# Nanobody variants against a Bacteroidota toxin

The target is a toxin from Bacteroidota.

Target sequence: MVTKEVVEAFLKEFHQKLKIFSIIFRDDRGKNAQTLAELEITPKYRETVIKEIKVEDYCQGPIVDTLNHMGDMWVFGKDIKGQEVYIKISLGQENTNTICVSFHIAEYKMNYKFKGEKQ

Starting nanobody, numbered sequentially along the chain: EVQLVESGGGVVQPGGSLRLSCAASGFTVSDSLMYWYRQAAGIERELIASIFRNGFISYVDSVKGRFTISRDNSENTMYLQMNSLRAEDTGLYYCAALVLLGGEWDLYWGQGTLVTVSS

The predicted pose of the binder on its target:
Amino acid sequence: MVTKEVVEAFLKEFHQKLKIFSIIFRDDRGKNAQTLAELEITPKYRETVIKEIKVEDYCQGPIVDTLNHMGDMWVFGKDIKGQEVYIKISLGQENTNTICVSFHIAEYKMNYKFKGEKQ
Amino acid sequence: EVQLVESGGGVVQPGGSLRLSCAASGFTVSDSLMYWYRQAAGIERELIASIFRNGFISYVDSVKGRFTISRDNSENTMYLQMNSLRAEDTGLYYCAALVLLGGEWDLYWGQGTLVTVSS
Repeated sequence: MVTKEVVEAFLKEFHQKLKIFSIIFRDDRGKNAQTLAELEITPKYRETVIKEIKVEDYCQGPIVDTLNHMGDMWVFGKDIKGQEVYIKISLGQENTNTICVSFHIAEYKMNYKFKGEKQ
Repeated sequence: EVQLVESGGGVVQPGGSLRLSCAASGFTVSDSLMYWYRQAAGIERELIASIFRNGFISYVDSVKGRFTISRDNSENTMYLQMNSLRAEDTGLYYCAALVLLGGEWDLYWGQGTLVTVSS
């Protein structure tokens, strides 16, 4: 079972790397840009949301990337303006940007394994 | 069967060094996410170092600069080099691995190895 401590370790490294190398947004099917328009949020605000991801937002991962060389992917959910937003992120490769693989309104309910747990 | 076996613990004076080993079987260390935890008496177990599948490494602040995590794929072993040891580093040190087997991620633990830092 993926534990809270394992997710915390990922987020610590992700946030540290993001601060140094910034983040690239993949928009393979236009869903990321469409989501910004639908939620009426800026790319800057999207970046703020990602910087504030916490363990309680965890839904799934790691997901092995066999095709795109982005590294392991981790899925989180956030509430933005009353909408549940699906966020898939990766550390990326050594000495490169972190990657936001997906940022879009969730197509189905997401399951939060650690939401509501006491510290 | 997945197994992790720690070794290298012992008694050392403050300022001294120890190298811990975590020998793995049943999986390849480079295909997993691996961790070092420690547990002092009366305190909850603490994650202190992580090594991700792509080789990224993370430490908690209290050990950063003093401890070095590494792995050797040819020996299928993870290491923790501990330098400049302090009395507060005393505790039971565990390795752990998040391993994908049969399509599921599971966390496996070693038995622990005791580190005592005292004059």

All structures and binding effects here are computed predictions, not measurements.

## CDR1, CDR2 and their neighbours

Q: The binder's Tyr35 rests against target Val6, and its Phe52 against target Phe10, Glu13 and Leu91. Does Tyr35Met + Phe52Ile help or hurt?

A: It hurts predicted binding badly, and no reliable bound structure emerges. Either aromatic ring may be missed. The starting design remains the parent sequence, the best so far and the base for further mutations.

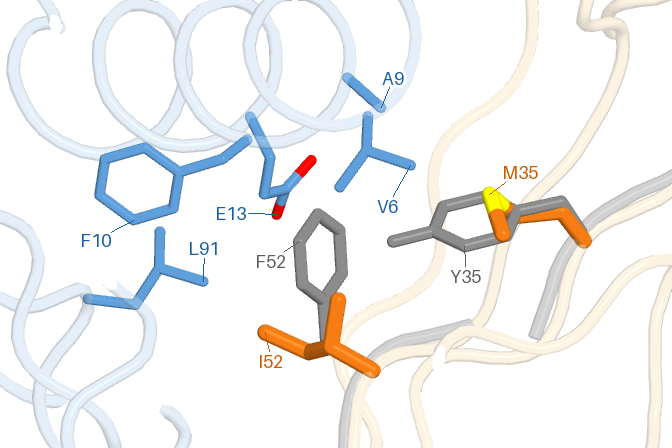
Tyr35Met + Phe52Ile overlaid on the parent's pose, with old side chains gray, new ones orange, and target Val6, Phe10, Glu13 and Leu91 blue. Throughout, dashed lines are the polar contacts of just the one model drawn; the text goes by what most predictions agree on, which may be fewer bonds.

Q: Binder Arg53 touches target Val64 and forms a salt bridge with Asp72, while binder Asp106 hydrogen-bonds to the target's Met1 backbone. What does Arg53Lys + Asp106Asn do to the interaction?

A: It greatly loosens the modelled interaction, leaving the binder's placement uncertain. Lysine keeps the positive charge but may lack arginine's reach and bonding geometry, though neither mutation is tested alone here.

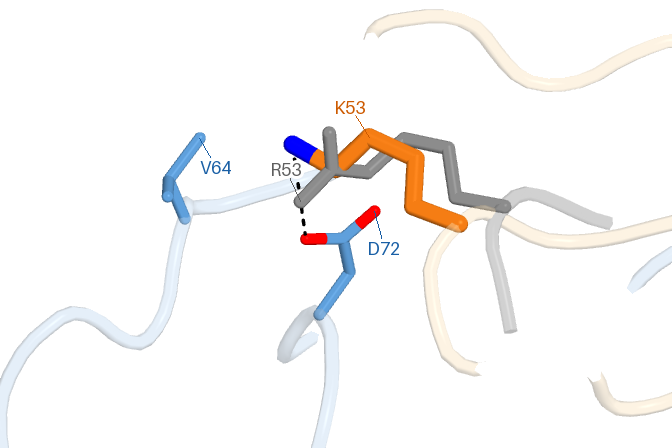
Arg53Lys beside target Val64 and Asp72.

Q: Binder Phe56 lies against target Glu13, Lys17, Leu91, Gln93 and Glu94, while binder Arg53 pairs with target Asp72. Does Arg53Lys + Phe56Met disrupt association?

A: Yes, severely: no convincing complex is predicted. Suspicion falls on Arg53Lys, shared with the previous mutant, although losing the ring at 56 could contribute.

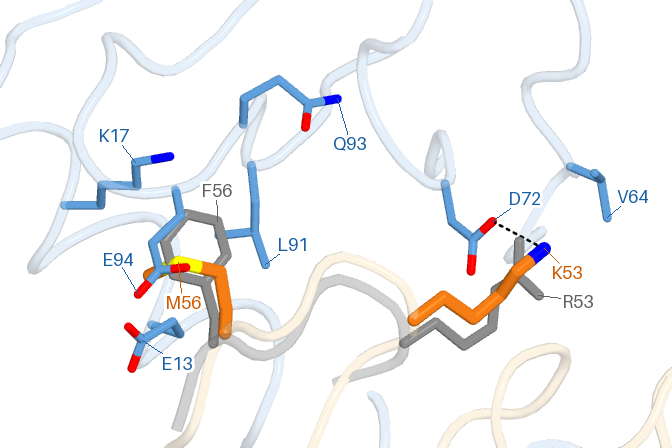
Arg53Lys + Phe56Met with target Glu13, Lys17, Val64, Asp72 and Leu91.

Q: Binder Phe52 contacts target Phe10, Glu13 and Leu91, and binder Asn54 hydrogen-bonds to the target's Gly92 backbone. Would Phe52Thr + Asn54Ala bind better or worse than the parent sequence?

A: Worse, by prediction. Thr52 only grazes target Leu91, and Ala54 makes no lasting contact. The cost could come from lost packing, the lost hydrogen bond or both.

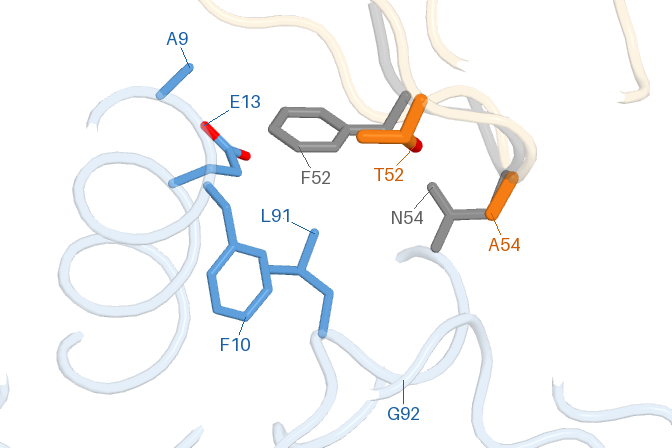
Phe52Thr + Asn54Ala near target Phe10, Glu13, Leu91 and Gly92.

Q: Binder Leu33 sits against target Trp74. Which way does affinity move with Leu33Tyr?

A: Predicted affinity moves upward. Tyr33 keeps the contact with target Trp74, reaches Pro62 and Asp72, and hydrogen-bonds to Asp72. A larger ring with a polar tip seems to suit this partly hydrophobic, partly acidic patch, even though binder Arg53 loses packing against Asp72 and binder Asn54 loses its hydrogen bond. Leu33Tyr joins the parent sequence.

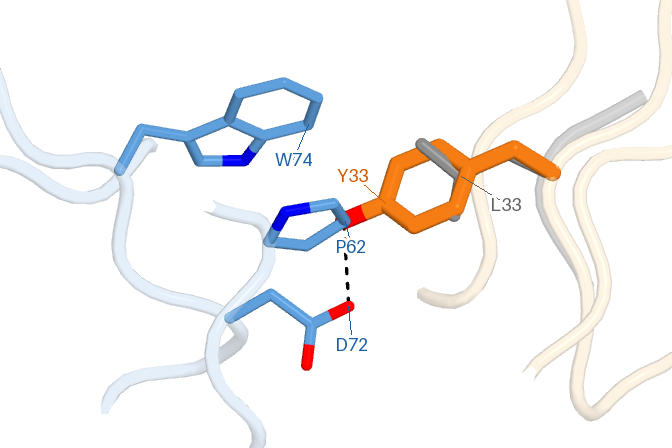
Leu33Tyr with target Pro62, Asp72 and Trp74.

Q: Binder Ser58 only brushes Ala9, Lys12 and Glu13 on a target helix. Does Ser58Asp help or hurt?

A: It hurts computed binding. Asp58 meets target Lys12 in a salt bridge but also lies near the negative Glu13, where repulsion probably outweighs the gain.

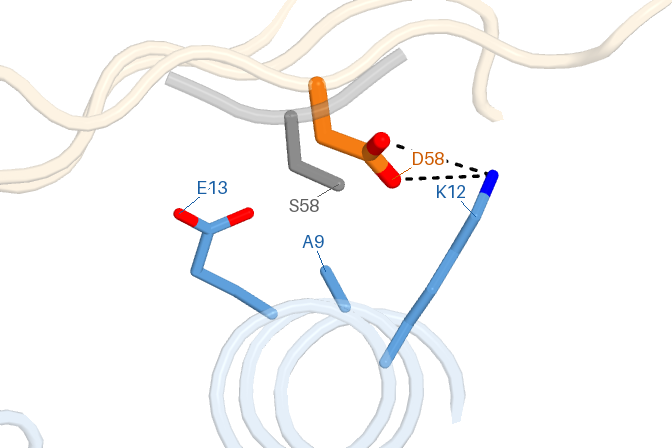
Ser58Asp facing target Ala9, Lys12 and Glu13.

Q: Binder Tyr33 contacts target Pro62, Asp72 and Trp74, while binder Ser58 skims the helix. What does Tyr33Leu + Ser58Asp do to the interaction?

A: It loosens the predicted interaction sharply, with no dependable bound arrangement. Leu33 and Asp58 are each the poorer choice in single comparisons, and their penalties appear to accumulate.

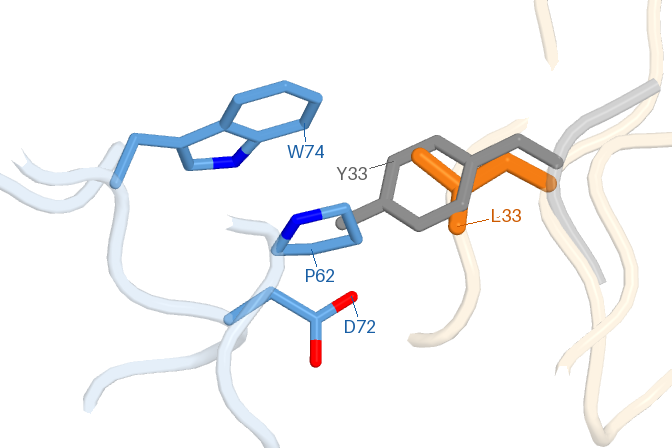
Tyr33Leu beside target Pro62, Asp72 and Trp74.

## CDR3 and the Asp72 salt bridge

Q: Binder Leu98 nestles against target Val2 and Pro62, and binder Asp106 bonds to the target's Met1 backbone. Does Leu98Ile + Asp106Val disrupt association?

A: Yes, modelled association is much weaker. Ile98 contacts target Val6 instead, and Val106 hardly reaches Met1. Isoleucine branches closer to the backbone and may fit poorly, but this pair cannot separate that from the lost hydrogen bond.

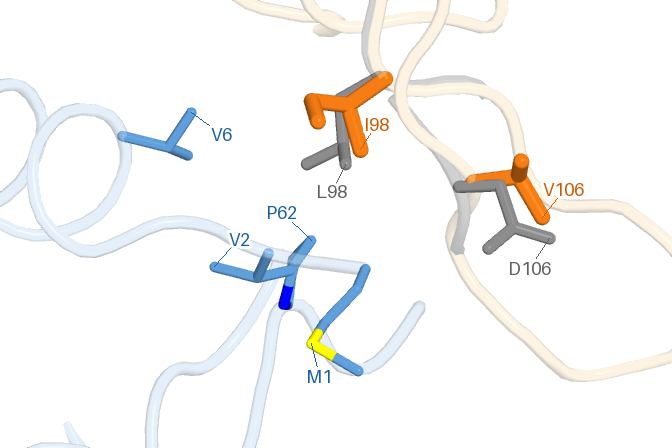
Leu98Ile + Asp106Val with target Met1, Val2, Val6 and Pro62.

Q: Binder Tyr35 touches target Val6. Binder Trp105 lies against target Pro62, hydrogen-bonds to its backbone, and pairs backbone to backbone with target Met1. Would Tyr35Leu + Trp105Asp bind better or worse than the parent sequence?

A: Far worse in the prediction, which cannot place the binder with confidence. Aspartate is probably a poor substitute for a broad ring against proline, and losing Tyr35 may also matter.

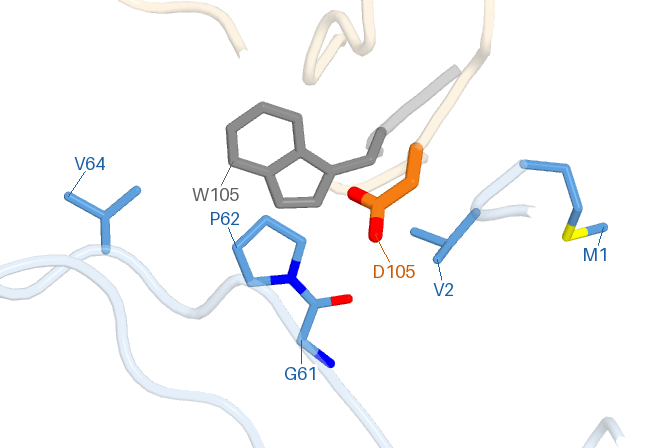
Trp105Asp near target Met1, Val2, Pro62 and Val64.

Q: Binder Arg53 forms a salt bridge with target Asp72. Which way does affinity move with Arg53Asn?

A: Computed affinity falls steeply. Asn53 still hydrogen-bonds to Asp72, but a short, neutral amide apparently cannot replace arginine's long, charged side chain.

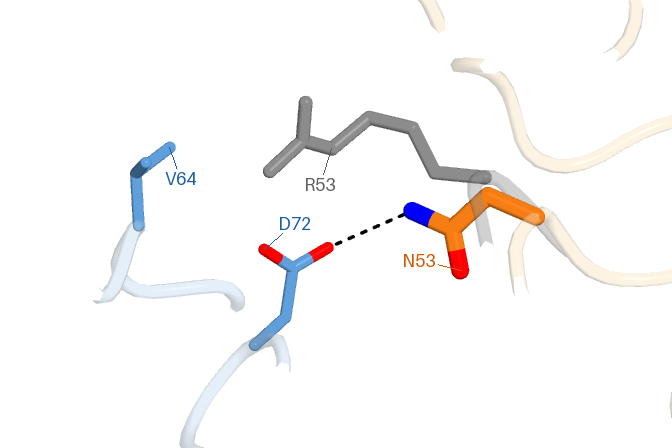
Arg53Asn with target Val64 and Asp72.

## Along the target helix

Q: Binder Ser58 makes only faint contact with target Ala9, Lys12 and Glu13, as binder Leu107 does with target Met1, Thr3 and Val6. Does Ser58Phe + Leu107Val help or hurt?

A: It helps predicted binding greatly. Phe58 lies across target Lys12, Glu13 and Gln16, plausibly using the nonpolar stems of their side chains, and Val107 settles against target Thr3 and Val6.

Elsewhere, binder Tyr35 reaches target Ala9, and target Glu5 gains a backbone hydrogen bond from binder Tyr37 and a salt bridge with binder Arg45. Contacts with target Phe10, Val2 and the Lys12 backbone are lost. The binder seems to sit better along the helix, though neither mutation can claim sole credit. Both enter the parent sequence.

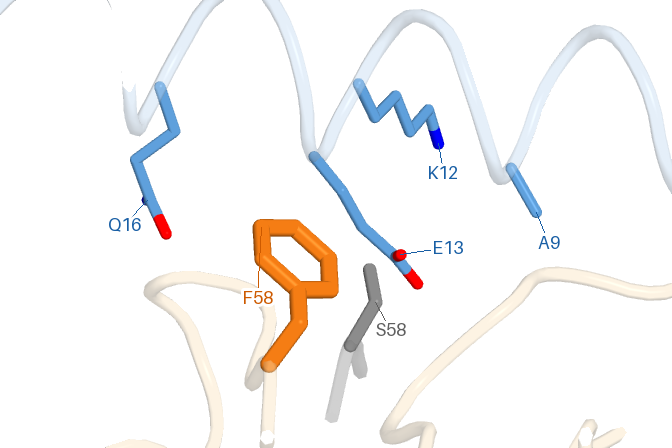
Ser58Phe facing target Ala9, Lys12, Glu13 and Gln16.

Q: Binder Tyr33 contacts target Pro62, Asp72 and Trp74, and binder Phe56 now rests on target Lys17 and Glu94. What does Tyr33Arg + Phe56Leu do to the interaction?

A: It loosens the modelled interaction. Arg33 leaves its patch for a salt bridge with target Glu13, while Leu56 touches target Leu91 and Glu94. The new charge pair may not repay the loss of tyrosine's contacts.

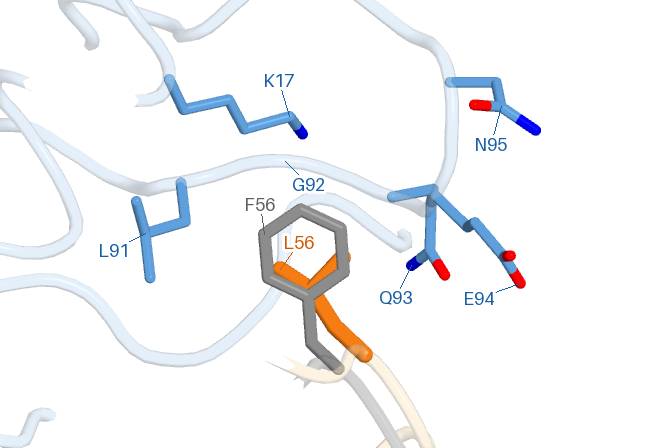
Phe56Leu near target Lys17, Leu91 and Glu94.

Q: Binder Phe56 meets target Lys17 and Glu94, and binder Val107 meets target Thr3 and Val6. Does Phe56Ser + Val107Leu disrupt association?

A: Yes, association is expected to weaken. Ser56 hydrogen-bonds to target Glu13, Leu107 keeps valine's partners, and binder Tyr37 loses its bond to target Glu5. Less packing at 56 or extra bulk at 107 could be responsible.

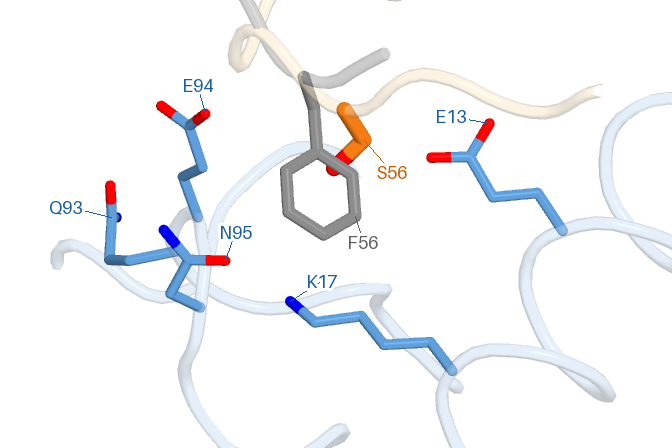
Phe56Ser with target Glu13, Lys17 and Glu94.

Q: Binder Val107 is tucked against target Thr3 and Val6. Which way does affinity move with Val107Asp?

A: Predicted affinity drops a long way, and no trustworthy complex results. Burying a charge against the target's hydrophobic Val6 is likely costly.

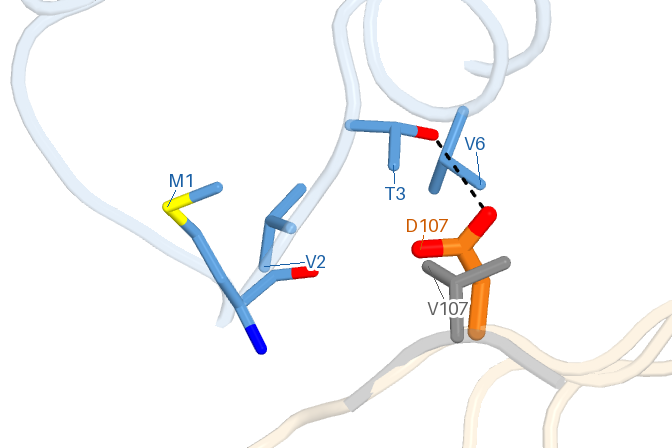
Val107Asp beside target Met1, Val2, Thr3 and Val6.

Q: Binder Phe52 presses against target Glu13 and Leu91, and binder Phe56 against target Lys17 and Glu94. Which way does affinity move with Phe52Ala + Phe56His?

A: Upward, in the prediction. Ala52 scarcely reaches its old partners and His56 keeps target Lys17, so these contacts alone do not explain the gain. Smaller side chains may let CDR2 settle differently: binder Asn54 regains its bond to the target's Gly92 backbone, and binder Tyr59 gains a backbone hydrogen bond to target Gln16. Both mutations join the parent sequence.

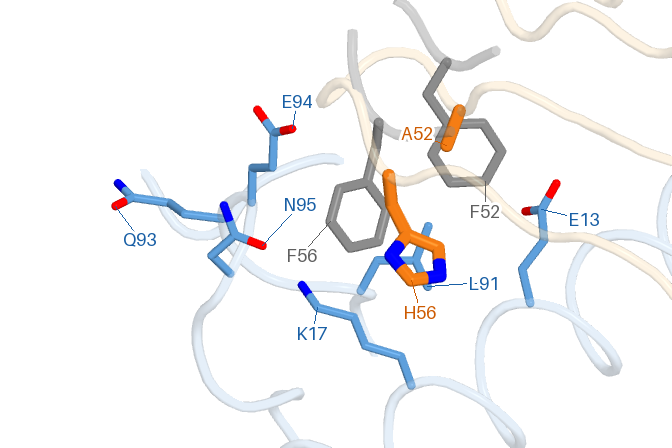
Phe52Ala + Phe56His with target Glu13, Lys17, Leu91 and Glu94.

## The Trp74 patch and the target's loops

Q: Binder Tyr33 contacts target Pro62 and Trp74 and hydrogen-bonds to Asp72, while binder Val107 touches target Thr3 and Val6. Does Tyr33Phe + Val107Tyr help or hurt?

A: It hurts computed binding severely, leaving the binding geometry unresolved. Phe33 lacks the hydroxyl for that hydrogen bond and Tyr107 may crowd the helix, so either could be the cause.

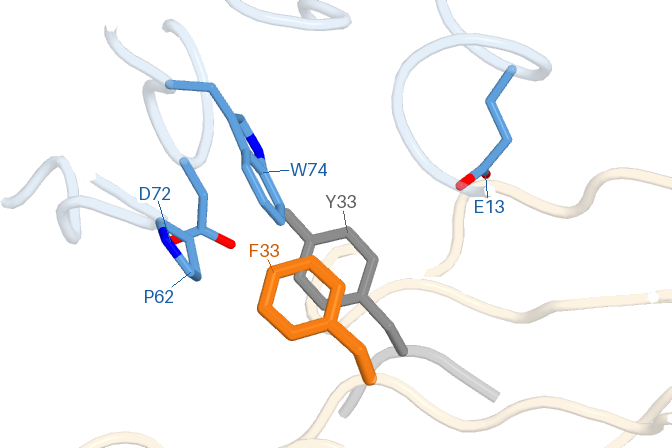
Tyr33Phe near target Glu13, Pro62, Asp72 and Trp74.

Q: Binder Gly55 just brushes target Glu94. What does Gly55His do to the interaction?

A: Nothing notable; the predicted interaction holds. His55 leans on Glu94 while binder Tyr33 loses its packing against target Pro62, perhaps an even trade. The parent sequence keeps Gly55.

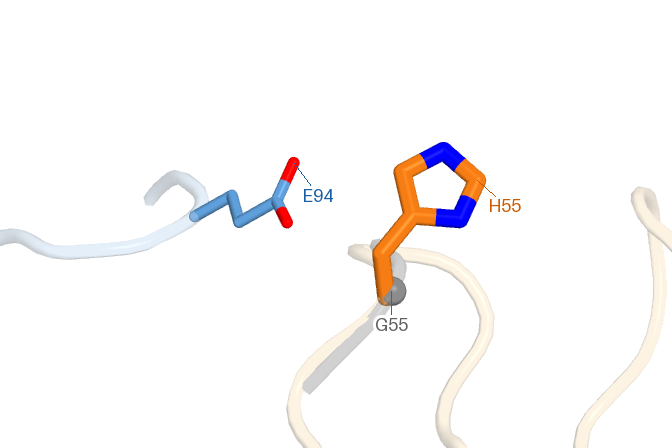
Gly55His beside target Glu94.

Q: Binder Asp106 hydrogen-bonds to the target's Met1 backbone. Does Asp106Val disrupt association?

A: No, modelled association is about the same. Val106 only grazes Met1, so the bond appears dispensable. This points to Leu98Ile as the likelier problem in Leu98Ile + Asp106Val, although that mutant has a different parent. Asp106 stays.

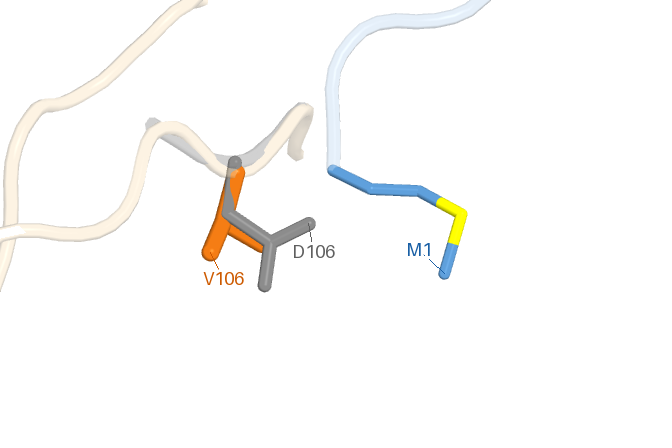
Asp106Val next to target Met1.

Q: Binder Tyr33 engages target Pro62, Asp72 and Trp74, and binder Asn54 bonds to the target's Gly92 backbone. Would Tyr33Ile + Asn54Ser bind better or worse than the parent sequence?

A: It is predicted to bind far worse. Ile33 makes only glancing contact with the patch, Ser54 has no stable partner, and binder Tyr59 loses its bond to target Gln16. The shorter side chains probably fall short of the target, though their shares of the loss are unknown.

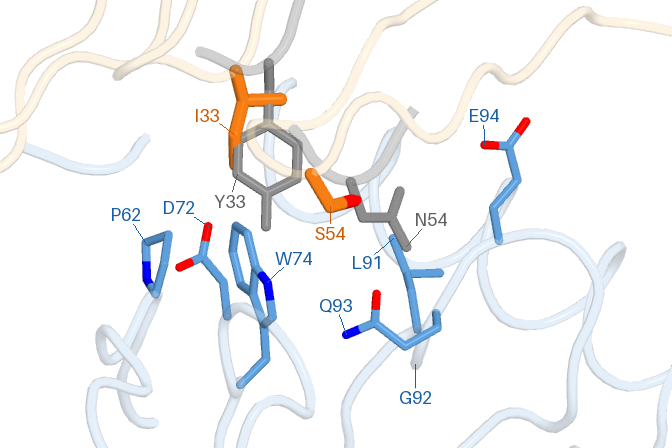
Tyr33Ile + Asn54Ser with target Pro62, Asp72, Trp74 and Gly92.

## The interface as a whole

The best design in the series carries Leu33Tyr + Phe52Ala + Phe56His + Ser58Phe + Leu107Val. It is predicted to bind far better than the start, with a confidently modelled interface.

Its sequence: EVQLVESGGGVVQPGGSLRLSCAASGFTVSDSYMYWYRQAAGIERELIASIARNGHIFYVDSVKGRFTISRDNSENTMYLQMNSLRAEDTGLYYCAALVLLGGEWDVYWGQGTLVTVSS

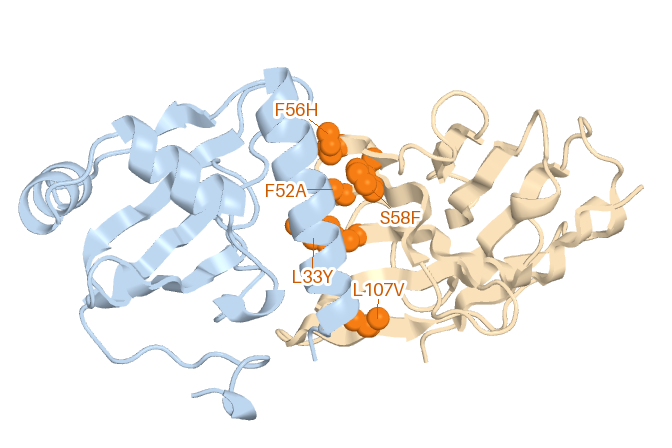
The whole complex, with the target pale blue, the binder pale orange and side chains that differ from the start as orange spheres.

Around the target's Pro62, Asp72 and Trp74, the predictions favor tyrosine at binder position 33, for packing and a hydrogen bond, and arginine at 53, for a salt bridge. Single mutations support both choices.

Along the target helix, they favor an aromatic ring at binder position 58 together with a small hydrophobic residue at 107. Alanine at 52 and histidine at 56 are also favored as a pair, although other mutants that shrink these positions fare worse. Binder Tyr35, Leu98 and Trp105, which cover target Val6 and Pro62, look worth keeping on the evidence of double mutants. Binder positions 55 and 106 each tolerate the single mutation tried.

The predictions argue against aspartate at binder position 58, near target Glu13, or at 107, against target Val6, and against giving up Tyr33 or Arg53. They also caution against adding a salt bridge where it brings a like charge close or sacrifices good packing.